The target is a nucleoside diphosphate kinase regulator from Alphaproteobacteria: MRPAGVFPPIILTETDHDRLSGLAEAIADTLPDVYDYLATELDRAVVVGPDEIAPSIVTMNARVTFRDEVAGQERTVTLVYPQEADLAAGRVSVLTPIGAALIGVAEKQSITWYTRQGEAKTLTVLTVEHAMQEEALALSGE

The starting binder is a 94-residue minibinder: HHLQQQLKEVKRMTKDFPKFMKRGFKKMLFDPGKAAKKIQKKIKKFLKNGGGDEDAAADIRRSIKNYKLGIIAWANLFAQDIFNFLQDVRNVLN

Predicted starting complex, target first:
């Protein structure tokens, strides 16, 4: 997880903020440390309307390419809710350390976070692709 | 000579894998017993009060759904730890 409250506030759509708040409440009894982190970040998040969020911001269901600065490799993941996780398909739960580090972060931003084993890691967001944009193009018939 | 260094490092990582998993697990605050007891308490109260309170019934159903979600979320953390370990091995072999 990222250190709570240390970095700039994350930026969320109203929909993502609402759903993530519901998710945090849902896991409060089973994952209290994840709840504590997520509740802190949600309380300080900048919340905007769906048409007011820059496409460079990582939102739920976004396809994110980032550079793992320790390994020197690029990775692409899709940020999803826990029931939709599939690591073989690159679908990473928002409740994992990597997923929690990415939500609400911008392209070109570098993030330091800690593994569950206490190891410090750094990643840099390279590109963010939104599934809504792909669906809109498909619906236009082109 | 480069292959020998890669092999030595992979052997060390493999030997340490049980400790790696234990460290991740040790730091997790997961209390399924406490969560299950809370639900059991709600069910007992609902039945003791006659079992007709629709709001209480809905709260119990939501609590069970949330407990199942918590288990899924917990399993995802474990799976991610294994995936991260395998990625580290791949990186050494590259």
């Amino acid at each position: 997880m990222r250190p709570a409250g240390v970095f700039p506030p994350i930026i969320l759509t109203e929909t993502d903020h609402d759903r993530l708040s519901g998710l945090a409440e849902a896991i409060a009894d089973t994952l209290p440390d994840v709840y504590d982190y997520l509740a802190t970040e949600l309380d300080r998040a900048v919340v905007v309307g769906p048409d007011e969020i820059a496409p460079s911001i990582v939102t739920m269901n976004a396809r994110v390419t980032f550079r793992d600065e320790v390994a020197g490799q690029e990775r692409t993941v899709t940020l999803v809710y826990p029931q939709e996780a599939d690591l073989a398909a690159g679908r990473v739960s928002v409740l994992t350390p990597i997923g929690a580090a990415l939500i609400g972060v911008a392209e070109k931003q570098s993030i330091t976070w800690y593994t569950r084993q206490g190891e410090a890691k750094t990643l840099t967001v390279l590109t963010v692709e939104h599934a809504m944009q792909e669906e809109a193009l498909a619906l236009s018939g082109e | 000579h480069h292959l020998q260094q890669q092999l030595k490092e992979v052997k060390r990582m493999t030997k340490d894998f049980p400790k790696f998993m234990k460290r991740g697990f040790k730091k997790m605050l997961f209390d399924p017993g406490k969560a299950a007891k809370k639900i059991q308490k709600k069910i007992k109260k609902f039945l003791k009060n006659g079992g007709g309170d629709e709001d209480a019934a809905a709260d119990i159903r939501r609590s069970i759904k949330n407990y199942k979600l918590g288990i899924i979320a917990w399993a995802n953390l474990f799976a991610q730890d294994i995936f991260n370990f395998l990625q580290d091995v791949r990186n050494v072999l590259n």

The site includes a largely helical stretch of the target from L23 to V34, a patch around P82 and Q83, the segment from V92 to G99, and a loop carrying R116 and Q117. The binder meets it with two helices, helix 2 supplying most of the interface. All structures and outcomes here are computed predictions, not laboratory measurements. Each design is made from and compared with the template, the best design so far, initially the starting binder.

Design 1. On binder helix 2, Y67 rests against target T30 and A73 against target P82. What do Y67T and A73V do together?

Result: Predicted affinity is lower. The binder cannot be placed reliably, so its new contacts are unknown. Losing the aromatic ring or crowding the target proline with a branched valine could be responsible.

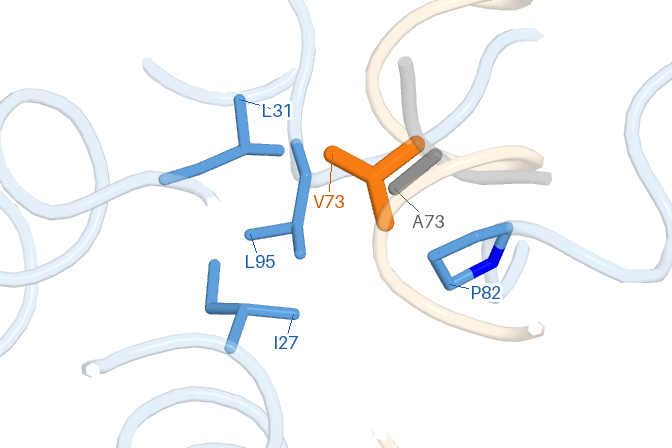
Binder swap A73V, with the old side chain gray, the new one orange, and target I27, L31, P82 and L95 blue. Dashes in these pictures mark polar contacts in a single prediction; the text follows the consensus of the predictions, so the two can differ.

Design 2. Binder L77, on helix 2, touches target L31, T96 and R116. How does L77F fare?

Result: The swap is predicted to be severely damaging, and no dependable complex emerges. Leucine sits where separate target segments meet, and a rigid ring may not fit between them.

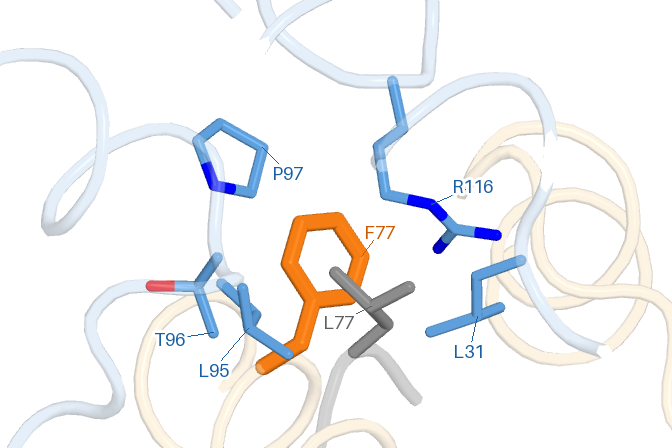
L77F overlaid on the template's pose, near target L31, T96 and R116.

Design 3. Binder F30, on helix 1, contacts target T30, while binder N66, on helix 2, contacts target A26. What follows from F30Q with N66W?

Result: Predicted affinity is much lower, with the binding geometry unresolved. One swap removes a hydrophobic ring and the other adds considerable bulk beside the target helix; either could matter.

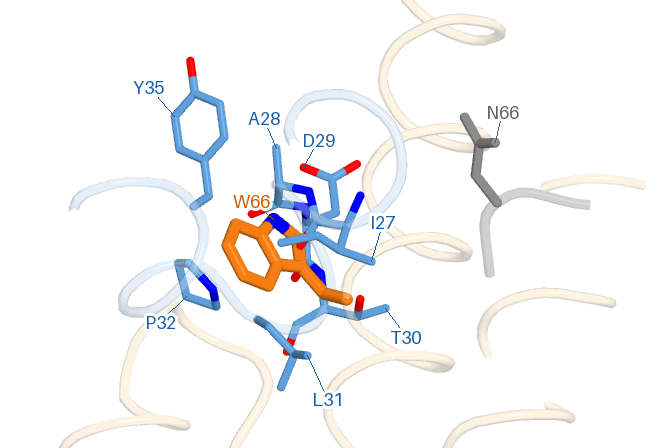
N66W overlaid on the template's pose, near target I27, T30 and L31.

Design 4. On helix 2, binder N76 hydrogen-bonds to the backbone of target P82 and lies against target S93. What does N76W do?

Result: It is predicted to be very damaging, and the binder's placement is uncertain. Tryptophan probably cannot reproduce the small amide's backbone hydrogen bond in the space available.

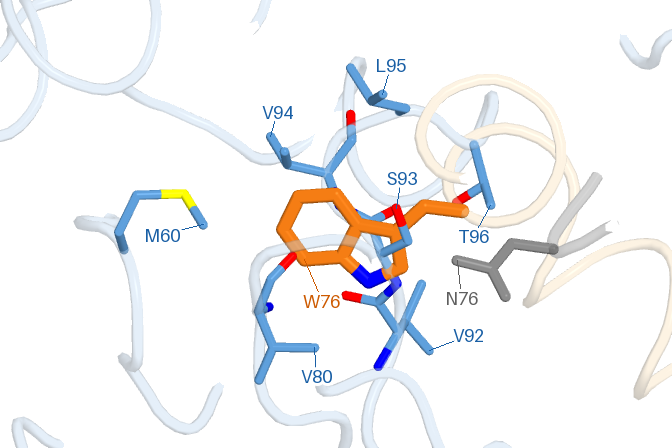
N76W overlaid on the template's pose, near target V92, S93 and T96.

Design 5. Binder I72, a helical turn from N76, touches target P82 and Q83. What if I72Y accompanies N76Y, which replaces the amide bonded to target P82?

Result: Predicted affinity is far lower, and no trustworthy contacts can be read. This fits the idea that binder position 76 excludes rings, although I72Y may contribute too.

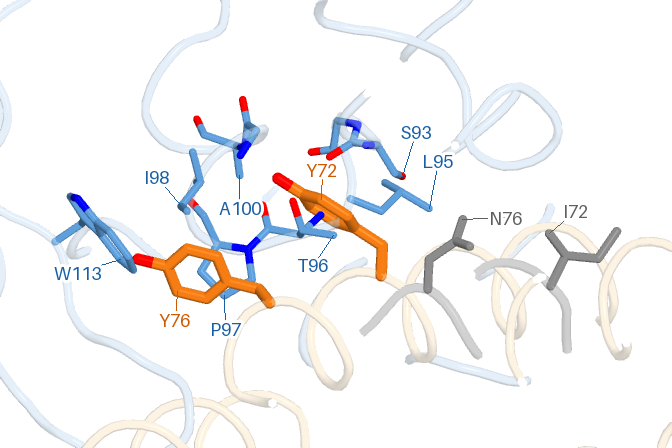
N76Y and I72Y overlaid on the template's pose, near target S93, T96, I98 and W113.

Design 6. How does I72F alone, replacing the binder isoleucine against target P82 and Q83, compare with the template?

Result: This swap is predicted to be strongly damaging, leaving no reliable arrangement. Phenylalanine is still hydrophobic, so size or shape is the likelier problem, as it may be for tyrosine here.

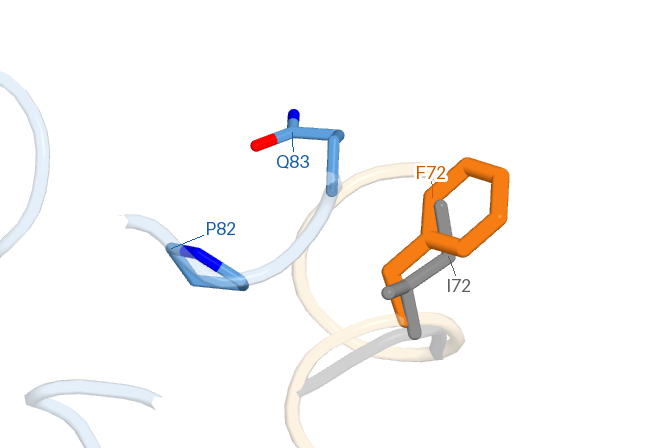
I72F beside target P82 and Q83.

Design 7. On binder helix 1, R23 grazes target R116 and Q117, and K38 forms a salt bridge with target D29. What comes of R23Y with K38E?

Result: The pair gives much lower predicted affinity and an ill-defined complex. Placing glutamate opposite an aspartate plausibly turns attraction into repulsion, but a role for R23Y cannot be excluded.

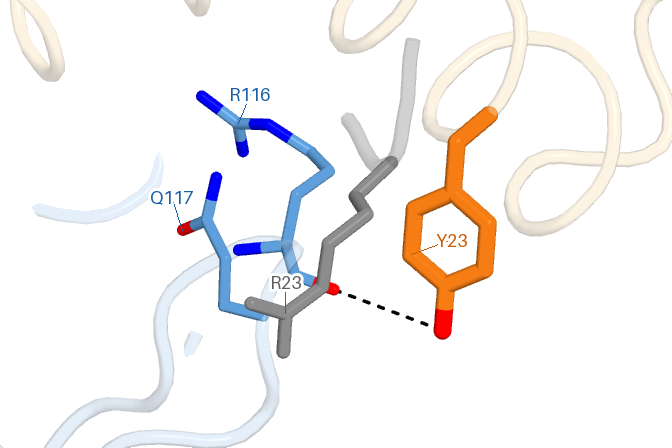
R23Y beside target R116 and Q117.

Design 8. Binder G70, on helix 2, lies just within reach of target I27, T30 and L31. What is the effect of G70I?

Result: It is predicted to be highly damaging, and the binder finds no convincing position. Having no side chain, glycine probably lets the binder and target helices approach closely; isoleucine would wedge them apart.

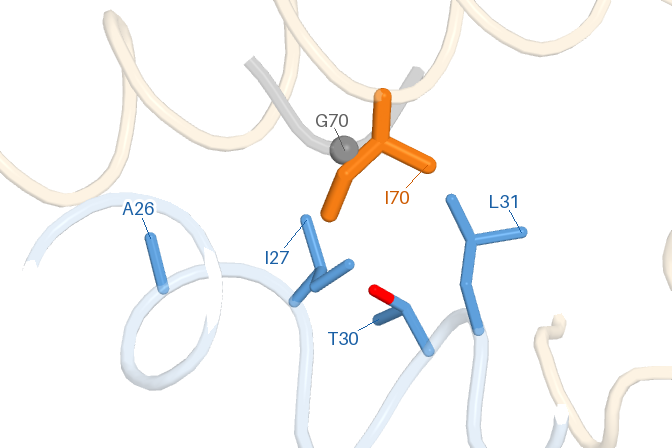
G70I among target A26, I27, T30 and L31.

Design 9. Binder N66 sits against target A26. What happens with N66Y by itself?

Result: Predicted affinity is far lower, without a credible model of the contacts. A compact polar residue seems to suit this spot better than a ring, which could also account for design 3.

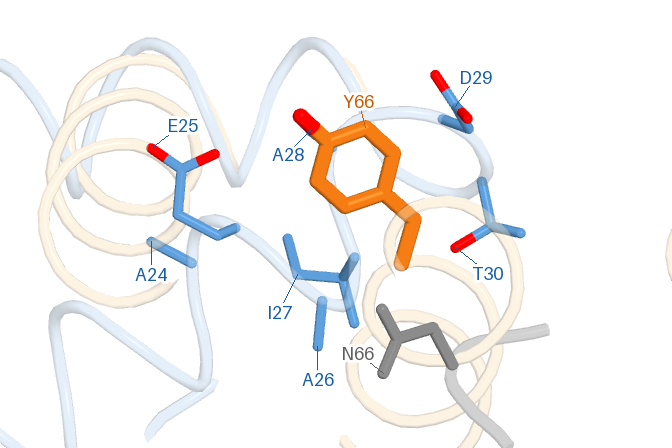
N66Y overlaid on the template's pose, near target A26, I27 and T30.

Design 10. On helix 1, the backbone of binder G24 hydrogen-bonds to target R116. How does G24S fare?

Result: The swap is predicted to be tolerated, with no clear gain, and is not carried forward. The hydrogen bond persists, and binder K27 now touches target R116. A backbone interaction can presumably accommodate a small added side chain.

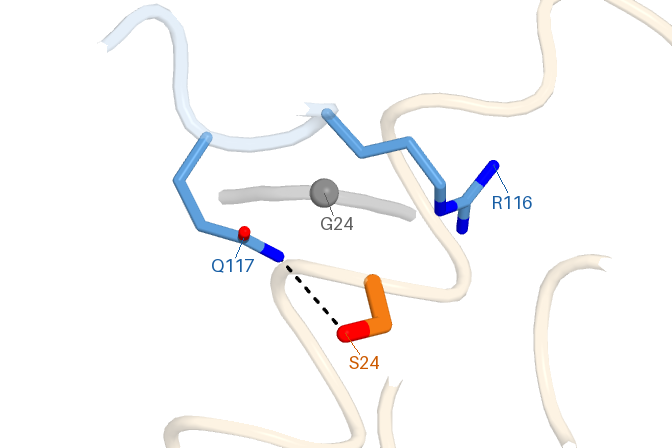
G24S beside target R116 and Q117.

Design 11. Binder L69, on helix 2, spans target L23, P82 and Q83; the binder's terminal N94 has no lasting target contact. What do L69H and N94S do?

Result: Predicted affinity is much lower, and the interface cannot be modelled with confidence. Polar histidine in a largely hydrophobic patch is the likelier cause, though the swaps are not separated.

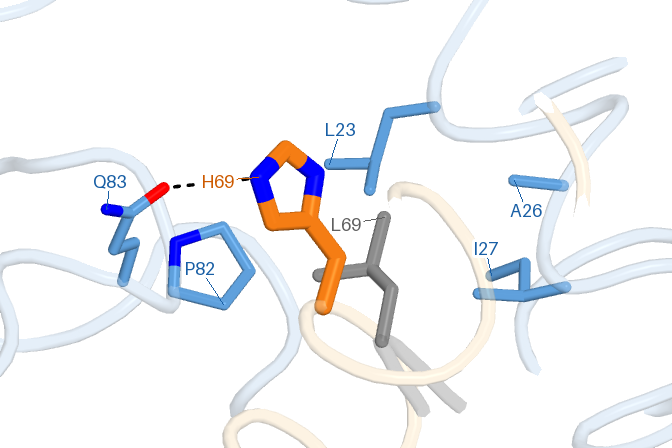
L69H among target L23, A26, I27, P82 and Q83.

Design 12. On helix 2, binder D81 makes a salt bridge with target R116 and a hydrogen bond to target Q117. What about D81T, together with N94I at the binder's free end?

Result: The pair is predicted to be damaging. Neither new residue keeps hold of the target. Binder G24 and L77 lose their interactions with target R116, and binder L69 leaves target P82. Binder F30 gains contact with target L31, and binder D31 forms a backbone-to-backbone hydrogen bond with target T30. These gains probably cannot offset losing the aspartate's grip on the target loop.

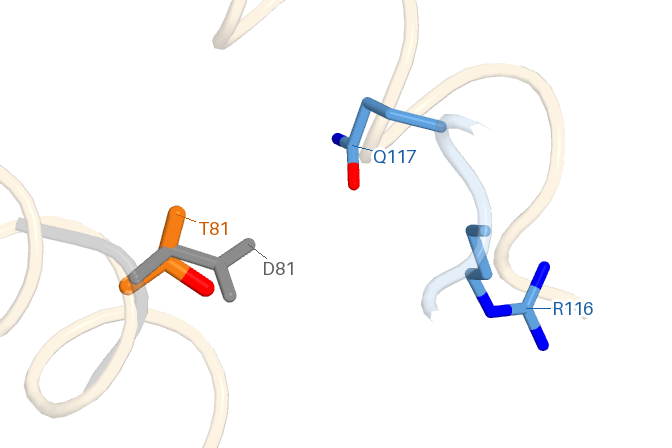
D81T beside target R116 and Q117.

Design 13. On binder helix 2, G70 skims target I27, T30 and L31, and N84 brushes target R75 and I98. What follows from G70Y with N84E?

Result: Predicted affinity is far lower, and no dependable placement emerges. Glutamate could in principle pair with the arginine, but its own effect is unknown. Design 8 points to crowding at binder position 70.

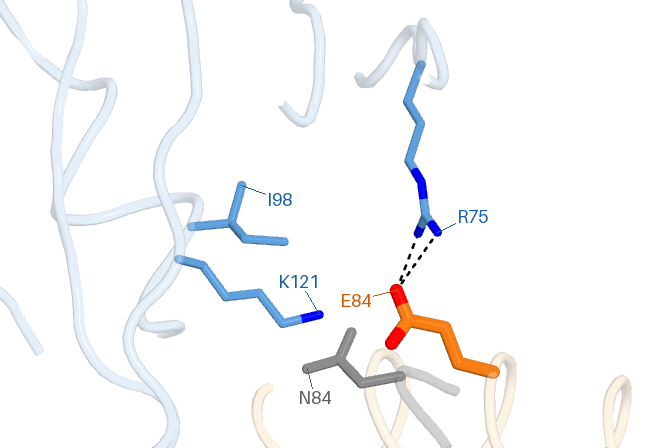
N84E near target R75, I98 and K121.

Design 14. Binder N66 meets target A26, and binder L69 meets target L23, P82 and Q83. How do N66V and L69I fare together?

Result: They are predicted to be severely damaging, with the new contacts undetermined. Both new side chains branch next to the backbone, which may hinder close helix packing, and valine also removes a polar amide. Neither swap can be singled out.

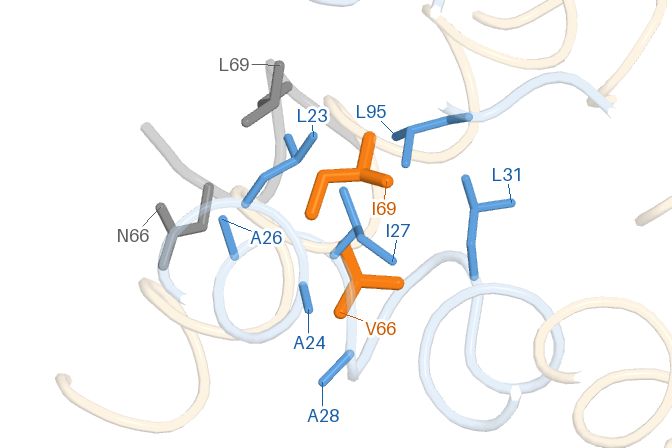
L69I and N66V overlaid on the template's pose, near target L23, A26 and I27.

Design 15. Binder F20, on helix 1, touches target Q117 and makes a backbone hydrogen bond to it. Binder W74, on helix 2, leans on target L31. What do F20L and W74S do?

Result: Predicted affinity is higher, and this design becomes the template. Binder L20 touches target Q117 without the hydrogen bond, binder S74 only grazes target L31, and binder D31 gains contact with target P32. Binder G24, F30 and Q80 lose interactions with target R116, T30 and L87, respectively. The contacts do not explain the gain; shedding bulk at either position may ease the fit.

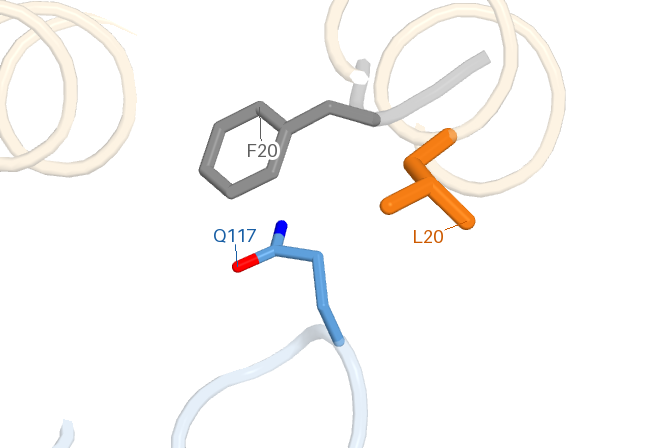
F20L beside target Q117.

Design 16. In this template, binder K38 pairs with target D29, and binder Q80, on helix 2, touches target T96. What comes of K38R with Q80K?

Result: Predicted affinity is much lower, and the bound arrangement is uncertain. Arginine keeps the charge but alters its geometry, while the new lysine may bury a charge without a partner. Either could be costly.

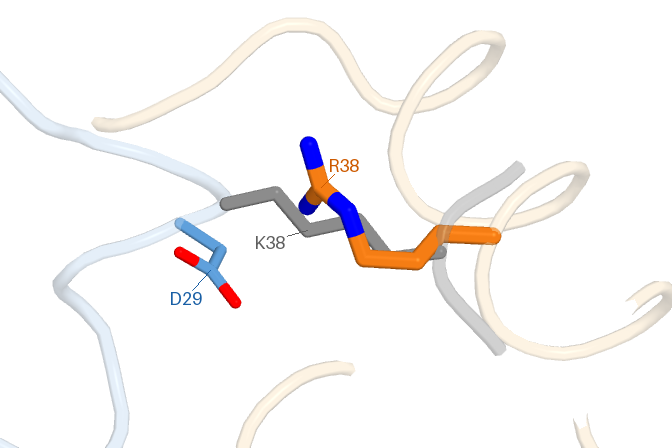
K38R overlaid on the template's pose, near target D29.

Design 17. Binder P32, on helix 1, makes only glancing contact with target T30. What does P32L do?

Result: The swap is predicted to be highly advantageous and joins the template. Binder L32 settles against target T30, binder L69 reaches target I27, and binder Q80 hydrogen-bonds to target T96 and the backbone of target I98. Leucine offers more hydrophobic surface and restores the backbone NH that proline lacks, which may steady helix 1 and seat the whole binder better.

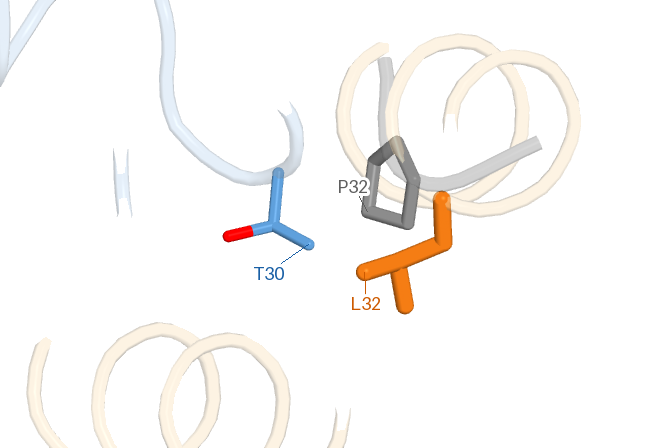
P32L beside target T30.

Design 18. Binder N76 hydrogen-bonds to target P82 and touches target S93, while binder Q80 hydrogen-bonds to target T96 and I98. How do N76Q and Q80M fare?

Result: Predicted affinity is about unchanged, so the template stays. Binder Q76 keeps the backbone hydrogen bond and rests against target P82. Binder M80 contacts target L87, V92 and T96 without hydrogen bonds, and binder L69 loses target L23, P82 and Q83. The retained amide and new hydrophobic contacts may balance the losses.

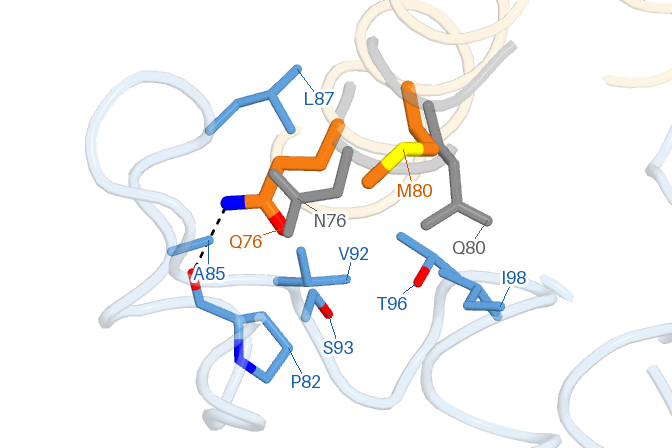
Q80M and N76Q among target P82, L87, V92, S93, T96 and I98.

The best overall is design 17, which carries F20L, W74S and P32L and has far higher predicted affinity than the start, with a confidently modelled interface: HHLQQQLKEVKRMTKDFPKLMKRGFKKMLFDLGKAAKKIQKKIKKFLKNGGGDEDAAADIRRSIKNYKLGIIASANLFAQDIFNFLQDVRNVLN

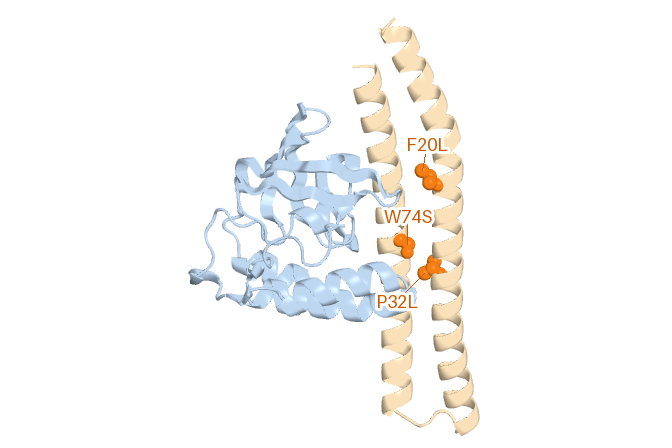
The final complex, with the target pale blue, the binder pale orange, and side chains that differ from the start as orange spheres.

The predictions favor a binder whose helix 2 fits closely against this target. That means aliphatic side chains at binder L69, I72 and L77, little bulk at G70 and probably A73, and a compact polar residue at N66. Binder position 76 suits an amide that reaches the backbone of target P82. Binder Q80 supplies hydrogen bonds to target T96 and I98, although methionine is tolerated alongside N76Q.

Around this core, the predictions favor leucine at binder position 32, joining binder Y67 against target T30, and the smaller binder pair L20 and S74, tested only together. Complementary charges also appear worth keeping, on the evidence of paired swaps: binder K38 opposite target D29, and binder D81 opposite target R116.

The clearest things to avoid are aromatic rings at binder positions 66, 72, 76 and 77, and bulk at 70. Replacing binder L69 or putting lysine at 80 is also suspect, though neither is tested alone. Along helix 2, the predictions favor matching the target's shape over adding hydrophobic bulk.